The surface this nanobody covers is a patch of helices and loops on a methyltransferase type 12 domain-containing protein from Arthrodermataceae. It presents leucine side chains, charged residues and stretches of exposed backbone.

Target sequence: MSNVAATNEAHFNASASTYESRFAEALRIIGNEVGERSGWICPRWADMTGNAKSFRMLDYACGAGSMTRALLSHVSEVIGIDISQNMVEEYNKNITALGLPADKMFAKKGNLLSEKPSEEFSEPEYFNFDLVIIGFALHHFESPAFAMKRLVERLAPGGILVVLDFTEHTLKVEEGVTASGFGPGLRRQFEDAGVGDEFDYVIPDRGVMHGKPPKELRYFLARGERPKSTTLQS

Starting nanobody: QVQLQESGGGLVQPGGSLRLSCAASGFDIDNVVMSWVRQAPGEGREWVSSILGGRTYPYYADSVKGRFTIARDNVKNTLYLLMDSLKSDDTAVYYCARTDFLTLEQSWGQGTQVTVSS

Backbone model:
Amino acid sequence: MSNVAATNEAHFNASASTYESRFAEALRIIGNEVGERSGWICPRWADMTGNAKSFRMLDYACGAGSMTRALLSHVSEVIGIDISQNMVEEYNKNITALGLPADKMFAKKGNLLSEKPSEEFSEPEYFNFDLVIIGFALHHFESPAFAMKRLVERLAPGGILVVLDFTEHTLKVEEGVTASGFGPGLRRQFEDAGVGDEFDYVIPDRGVMHGKPPKELRYFLARGERPKSTTLQS
Amino acid sequence: QVQLQESGGGLVQPGGSLRLSCAASGFDIDNVVMSWVRQAPGEGREWVSSILGGRTYPYYADSVKGRFTIARDNVKNTLYLLMDSLKSDDTAVYYCARTDFLTLEQSWGQGTQVTVSS
């Protein structure tokens, strides 16, 4: 485990027992925003009413599952992955508290971004997701670009990558990027990762209070698609 | 103000049927997780069934699969539990609960008694 991965694991393990209560208002605001934008995230959901077919989501760096819960009405299966065992336990406790099927919606401890992920994550059930979401976690990784490429490998053709993060973190990582350059830079990251199709992003007008001391932070939602077909070229 | 009011309980013979209702006010039942939970005498609460707002993917405890059906009527803002093939083990107070997707906050009704007795 790299120093960055070990540091992240220790940080999130220490926070797991209080995470939901400390950030409840921020999680509520963000979760509502994600839910309200479900049609923008995945327009296909408008056509999947009632007895919709299987829709599989990967919630990477899932924490206690706030992103899973924000999209819960649109998905039939979710695998959450987090490096923190305490977060995984909280995620699974929350699924049980909702009366949801643990064999269809659960979290596992893991790191898909290591050079050699556990052999478990090579099994077919950890591939071909319809949607991969990662919320407020990319800024913790040594290479966000590498992380995005590894997550795209988990998508089915036509699958959607959704990224949420604070705009402050993205601007700092891309030194010299102005507000007018934020969107083009983000599009390039999605394109470089192979999910540039139908790329779009939004910075909601309402930020969230975060940190100590609390301050209002702006955040973005971005989505892009993996090409729907691996070209049937003859 | 969030309020939940159960009704429809009663005494039935084994193999009988009942329909429970939960009238909700102060929130839309289509925006939360709605659940039925039961408590037999001297026991803890046991989850029975849930239905999520936005989609119609009902979930059932193994003990009631195939016998119970959860349903909602968004116009009347009312949750139902249709119970068929009732057994003595189904005797309990049945509670309606709402759980917020995001915060996991729960609100509970007062319960309705179901008694299955030969």
């Amino acid at each position: 485990m790299s120093n960055v991965a070990a540091t992240n694991e220790a940080h999130f393990n220490a926070s797991a027992s209080t995470y939901e209560s400390r950030f409840a208002e921020a999680l509520r605001i963000i979760g509502n925003e994600v839910g309200e934008r479900s049609g923008w995230i995945c327009p296909r959901w408008a056509d999947m009413t009632g007895n919709a077919k299987s829709f599989r989501m990967l919630d990477y760096a899932c924490g206690a599952g706030s992103m899973t819960r924000a999209l819960l009405s649109h998905v039939s299966e979710v695998i959450g992955i987090d490096i923190s065992q305490n977060m995984v336990e909280e995620y699974n406790k929350n699924i049980t508290a909702l009366g949801l099927p643990a064999d269809k919606m659960f979290a596992k401890k893991g790191n898909l971004l290591s050079e050699k992920p556990s052999e478990e994550f090579s099994e077919p059930e950890y591939f071909n997701f319809d949607l991969v979401i990662i919320g407020f976690a990319l800024h913790h990784f040594e290479s966000p670009a590498f992380a995005m490429k590894r997550l795209v490998e988990r998508l089915a053709p036509g699958g959607i990558l959704v990224v949420l993060d604070f705009t402050e973190h993205t601007l700092k990582v891309e030194e010299g990027v102005t507000a007018s350059g934020f969107g083009p830079g983000l599009r390039r990251q999605f394109e470089d990762a192979g999910v540039g199709d139908e790329f779009d992003y939004v910075i909601p007008d309402r930020g969230v209070m975060h940190g100590k001391p609390p301050k209002e932070l702006r955040y973005f939602l971005a989505r892009g698609e993996r090409p729907k077909s691996t070209t049937l070229q003859s | 103000q969030v309020q939940l009011q159960e009704s429809g309980g009663g005494l039935v013979q084994p193999g009988g049927s009942l329909r429970l209702s939960c009238a909700a006010s102060g929130f839309d039942i289509d925006n939360v997780v709605m659940s039925w939970v039961r408590q037999a005498p001297g026991e803890g609460r046991e989850w029975v069934s849930s239905i999520l707002g936005g989609r119609t993917y009902p979930y059932y405890a193994d003990s009631v699969k195939g016998r119970f059906t959860i349903a909602r009527d968004n116009v009347k803002n009312t949750l139902y539990l249709l119970m068929d093939s009732l057994k003595s083990d189904d005797t309990a107070v049945y509670y309606c609960a709402r759980t917020d997707f995001l915060t996991l906050e729960q609100s509970w009704g007062q319960g309705t008694q179901v008694t299955v007795s030969s």

Residues are numbered sequentially along each chain, not by an antibody scheme, and CDR1 to CDR3 are the nanobody's binding loops. All structures and outcomes here are computed predictions, untested by experiment. Each trial modifies the working design, the best variant so far.

Problem 1. What follows from S50R in CDR2 together with L102F in CDR3?

Solution. Predicted binding is reduced, and neither is kept. The binder's Ser50 originally hydrogen-bonds to the backbone of target Leu98, while its Leu102 rests against target Gly31, Asn32 and Ala70. Both replacements add bulk and may crowd the interface, but the variant cannot be placed reliably enough to tell.

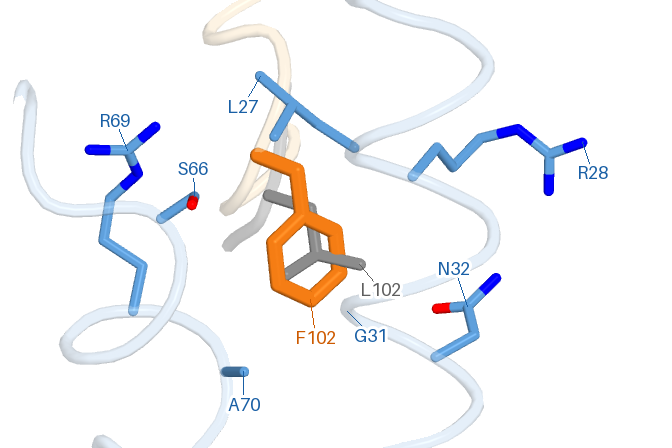
L102F is shown with the old side chain in gray, the new in orange, and target residues including Gly31, Asn32 and Ala70 in blue. The close-ups each come from a single predicted structure, whose polar contacts are dashed; the text follows the consensus of the predictions, so the two can differ.

Problem 2. How does the design fare with T56N in CDR2 and T103D and L104E in CDR3?

Solution. It is predicted to bind more weakly, so the start stays. Binder Thr56 and Thr103 only graze the target, whereas Leu104 lies against the target's Arg69, Asn94 and Leu98. Putting a charge into that partly nonpolar contact is a plausible cost, though no dependable arrangement emerges and no replacement is isolated.

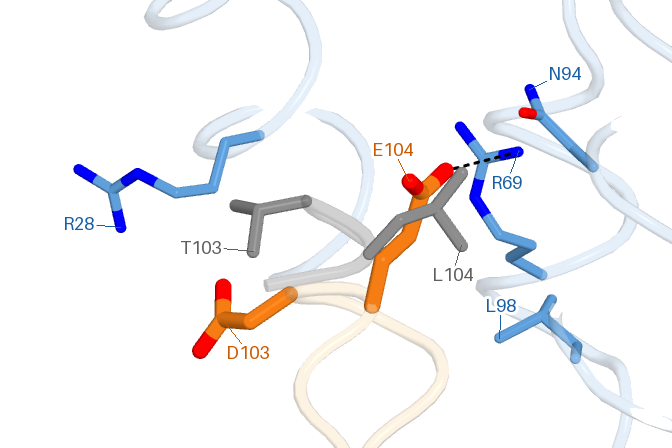
L104E and T103D appear with target Arg28, Arg69, Asn94 and Leu98.

Problem 3. What does L102F do alone?

Solution. It reduces predicted binding and is set aside. Besides its side-chain contacts, binder Leu102 hydrogen-bonds through its backbone to target Arg69. A rigid ring may fit poorly here in this version of the nanobody, but the variant's contacts are uncertain.

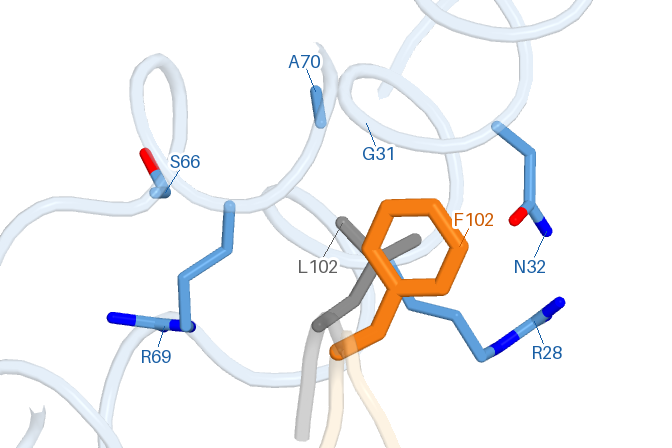
L102F is drawn beside target Gly31, Asn32, Arg69 and Ala70.

Problem 4. What is the effect of S35G in CDR1 with L104T in CDR3?

Solution. The variant is predicted to bind more weakly and is dropped. Binder Ser35 only brushes target Leu98, which binder Leu104 helps cover. Threonine, like glutamate earlier, offers less nonpolar surface, and glycine may loosen the fold. Without a trustworthy model of the complex, either explanation remains possible.

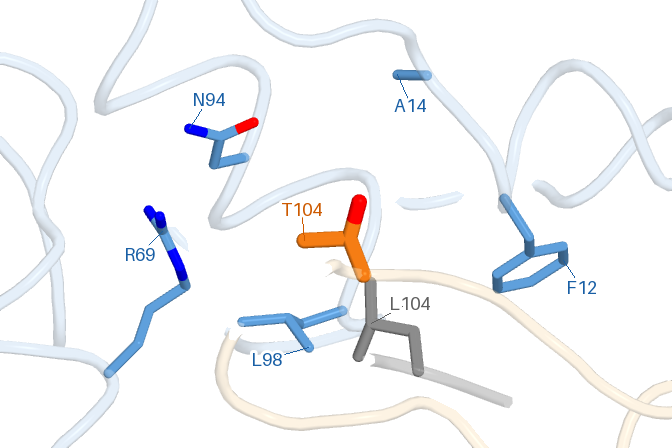
L104T is shown with target Arg69, Asn94 and Leu98.

Problem 5. How do G53S and Y57W, both in CDR2, compare with the working design?

Solution. Predicted binding is essentially unchanged, and neither is adopted. Binder position 53 skims target Ser73 as either glycine or serine. The binder's Tyr57 touches target Ala52 and hydrogen-bonds to its backbone, while tryptophan leans on target Asn51 as the nanobody shifts. The new contact may roughly offset those lost.

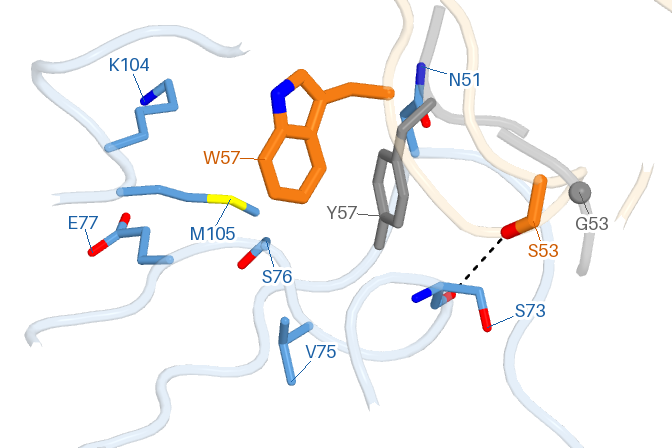
Y57W and G53S appear with target Asn51, Ser73 and Ser76.

Problem 6. What happens with S50M in CDR2?

Solution. Predicted binding is reduced, so serine stays. Methionine lacks the hydroxyl that bonds to the backbone of target Leu98 and needs more room. The variant finds no convincing placement, but this result and the one involving arginine suggest a snug site suited to a small polar residue.

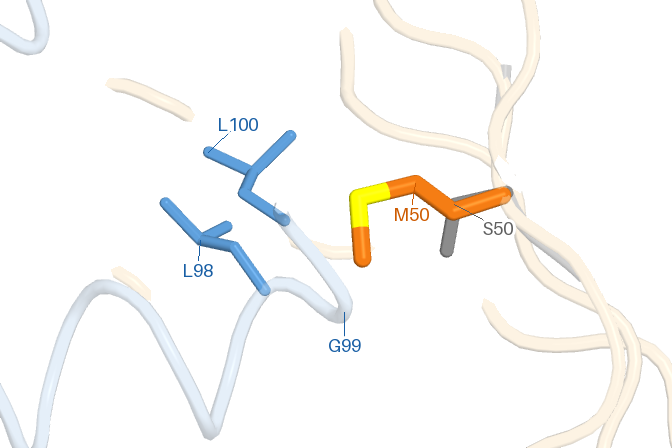
S50M is overlaid on the earlier design's pose, beside target Leu98, Gly99 and Leu100.

Problem 7. Does T56Q in CDR2 alter predicted binding?

Solution. Predicted binding stays about level, and threonine is retained. Binder Thr56 lightly touches target Gly50 and Asn51. With glutamine, the nanobody shifts and this residue makes no lasting contact, so there appears to be little to lose.

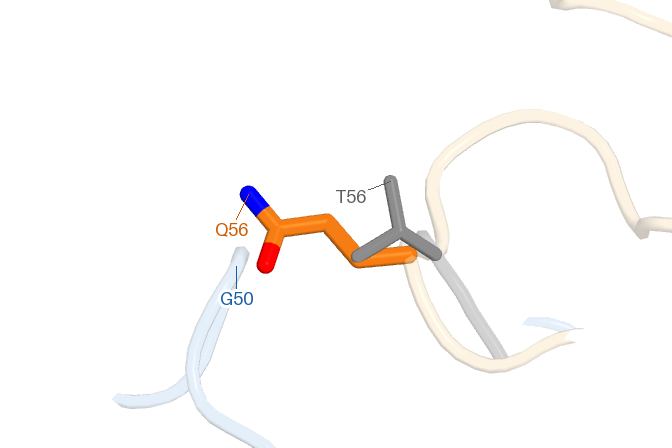
T56Q is shown near target Gly50, with the old binder overlaid on the new pose.

Problem 8. What comes of L52I in CDR2?

Solution. The variant is predicted to bind far more tightly and becomes the working design. Both side chains nestle against target Leu72 and Leu100, and the new contacts arise nearby. The backbone of binder Gly53 now hydrogen-bonds to target Ser73, while binder Arg55 bonds to the backbone of target Val75 and touches target Ser76. Isoleucine branches closer to the backbone, which may seat the loop better while preserving its hydrophobic contact.

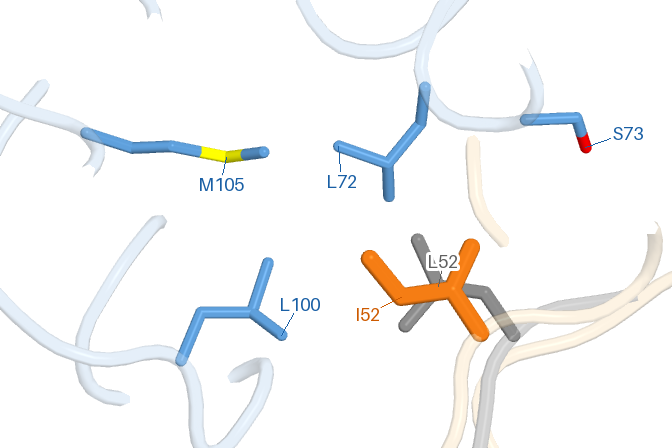
L52I is drawn among target Leu72, Ser73, Leu100 and Met105.

Problem 9. How does the design respond to I52V and G53D in CDR2?

Solution. Predicted binding is about the same, so neither is carried forward. The shorter valine reaches target Leu72 but loses Leu100, and aspartate keeps the backbone bond to target Ser73. As the nanobody shifts, its Trp47 gains target Pro101 and its Tyr59 gains target Ser76 and Lys104, while its Leu102 leaves target Gly31. Gains and losses seem to balance.

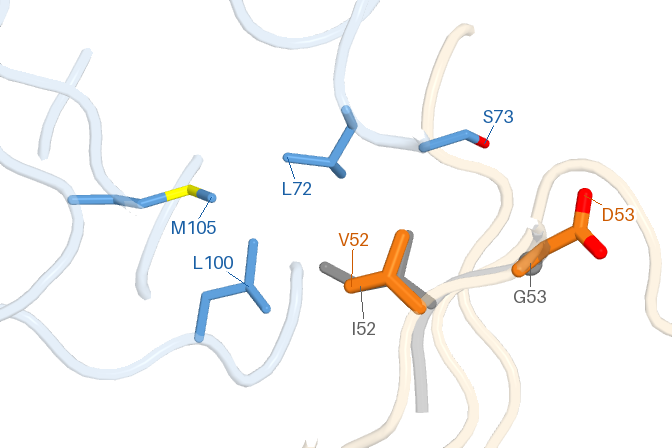
I52V and G53D appear with target Leu72, Ser73 and Leu100.

Problem 10. What results from I52N in CDR2 and F101W in CDR3?

Solution. The pair reduces predicted binding and is discarded. Binder Asn52 trades hydrophobic contact for hydrogen bonds to the backbone of target Leu72 and Val75. Binder Trp101 meets target Gly31, Arg69 and Ala70, giving up phenylalanine's contact with Leu72 and backbone bond to Arg69. The repositioned nanobody gains contacts through Tyr57 and Tyr59 but loses those that came with L52I. Uncovering the target's leucines may be the cost, and either replacement could contribute.

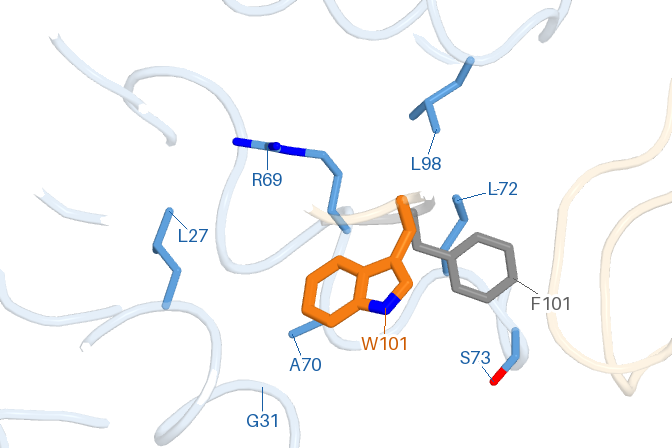
F101W is shown with target Gly31, Arg69, Ala70 and Leu72.

Problem 11. What happens when M34S in CDR1 joins T99A and L102F in CDR3?

Solution. Predicted binding is greatly improved, and all three enter the working design. Binder position 34 has no stable target contact before or after, and Ala99 touches target Leu98 as threonine does. Binder Phe102 keeps the backbone bond to target Arg69 and the contact with Ala70, but not Gly31 or Asn32.

The nanobody settles differently: its Val33 gains target Leu100, its Trp47 moves from target Gly99 to Pro101, its Tyr57 gains target Lys53, and its Arg55 leaves target Ser76. Since L102F alone reduces predicted binding in the starting design, context appears to matter. The smaller side chains may let the loops accommodate the ring, but no single replacement can be credited.

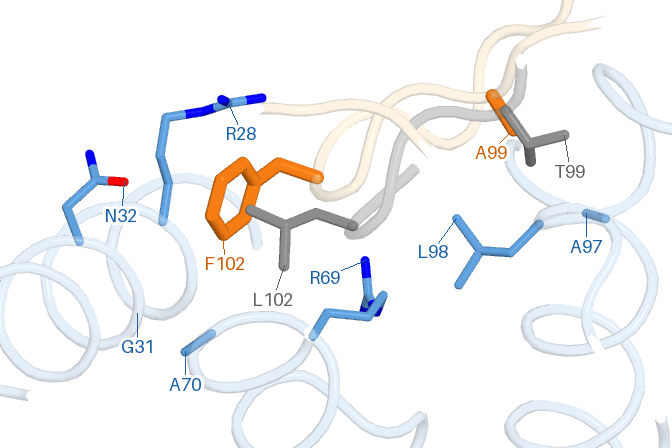
L102F and T99A are drawn with target Arg28, Arg69, Ala70 and Leu98.

Problem 12. What is the effect of S50H in CDR2 with T103Y in CDR3?

Solution. This variant is predicted to bind far more weakly and is not kept. Binder Ser50 now hydrogen-bonds to the backbone of target Gly99, while binder Thr103 hardly reaches target Arg28. The new contacts cannot be read with confidence. Crowding by histidine would fit the other trials at position 50, although tyrosine may share responsibility.

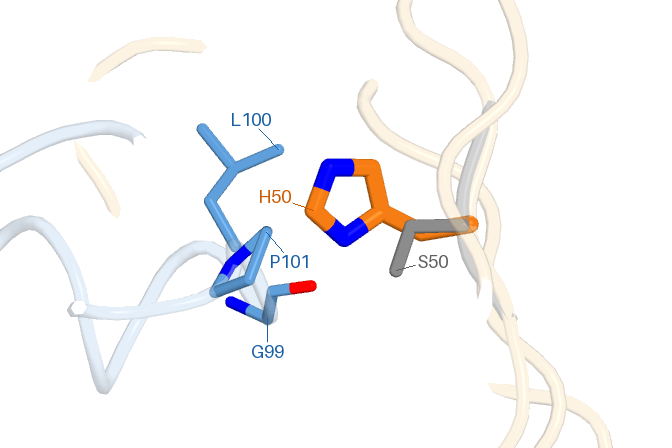
S50H is superimposed on the earlier design's pose, near target Gly99, Leu100 and Pro101.

Problem 13. How does Y59L in CDR2 fare?

Solution. Predicted binding is sharply reduced, so tyrosine remains. Binder Tyr59 spreads across target Ser76, Leu100, Pro101 and Lys104 and hydrogen-bonds to the Ser76 backbone. Leucine retains only Pro101, and binder Phe102 also loses its backbone bond to target Arg69. The site seems to suit tyrosine's broad ring and polar tip, both of which leucine lacks.

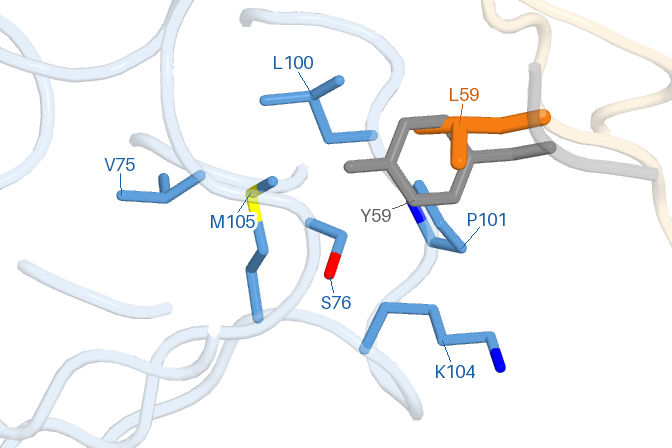
Y59L appears with target Ser76, Leu100, Pro101 and Lys104.

Problem 14. What follows from G53S and R55N in CDR2?

Solution. The nanobody is predicted to bind more tightly, and both are kept. Beforehand, binder Gly53 only skims target Ser73, and binder Arg55 lies against target Ser73 and His74. Afterward, binder Ser53 bonds through its backbone to Ser73, while binder Asn55 touches that residue and hydrogen-bonds to the target backbone at Ser73 and Val75. A short amide may match this loop better than a long, flexible arginine, though the replacements are not separated here.

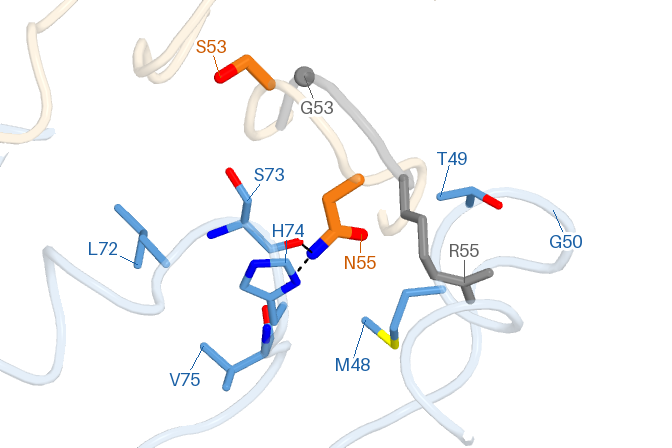
R55N and G53S are shown with target Ser73, His74 and Val75.

This last variant is the best of the series. It carries M34S, L52I, G53S, R55N, T99A and L102F, has a confidently modelled interface, and is predicted to bind far more tightly than the start.

Final nanobody: QVQLQESGGGLVQPGGSLRLSCAASGFDIDNVVSSWVRQAPGEGREWVSSIISGNTYPYYADSVKGRFTIARDNVKNTLYLLMDSLKSDDTAVYYCARADFFTLEQSWGQGTQVTVSS

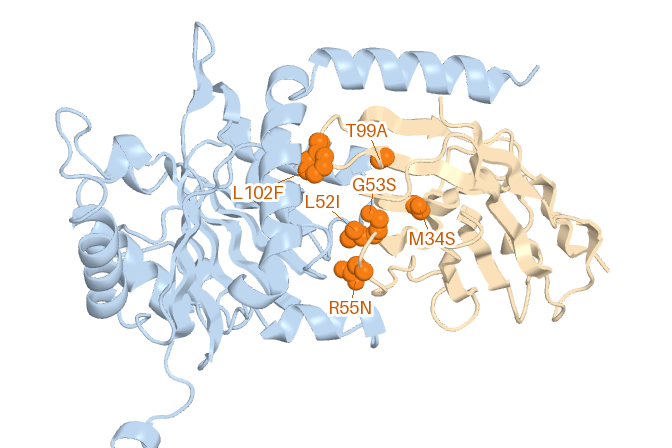
The whole final complex is shown with the target in pale blue, the binder in pale orange, and side chains that differ from the start as orange spheres.

The predictions favor a binder that covers the target's Leu72, Leu98 and Leu100 with nonpolar side chains, here Val33, Ile52, Ala99, Phe101 and Leu104. At binder position 52, isoleucine is strongly preferred to leucine. The binder's Phe102 finally lies against target Ala24, Leu27 and Arg28, but is favored only in company with other replacements.

Around this core, the models favor hydrogen bonds to exposed target backbone: a small serine at binder position 50 for target Gly99, an asparagine at 55 for target Ser73 and Val75, and a tyrosine at 59 for target Ser76. Binder Asp100 adds a salt bridge to target Arg28, which no trial probes. Binder positions 53, 56 and 57 appear more tolerant. The predictions argue against bulk at position 50, against losing the tyrosine at 59 and, less certainly because those trials combine replacements, against polar side chains at 52 and 104.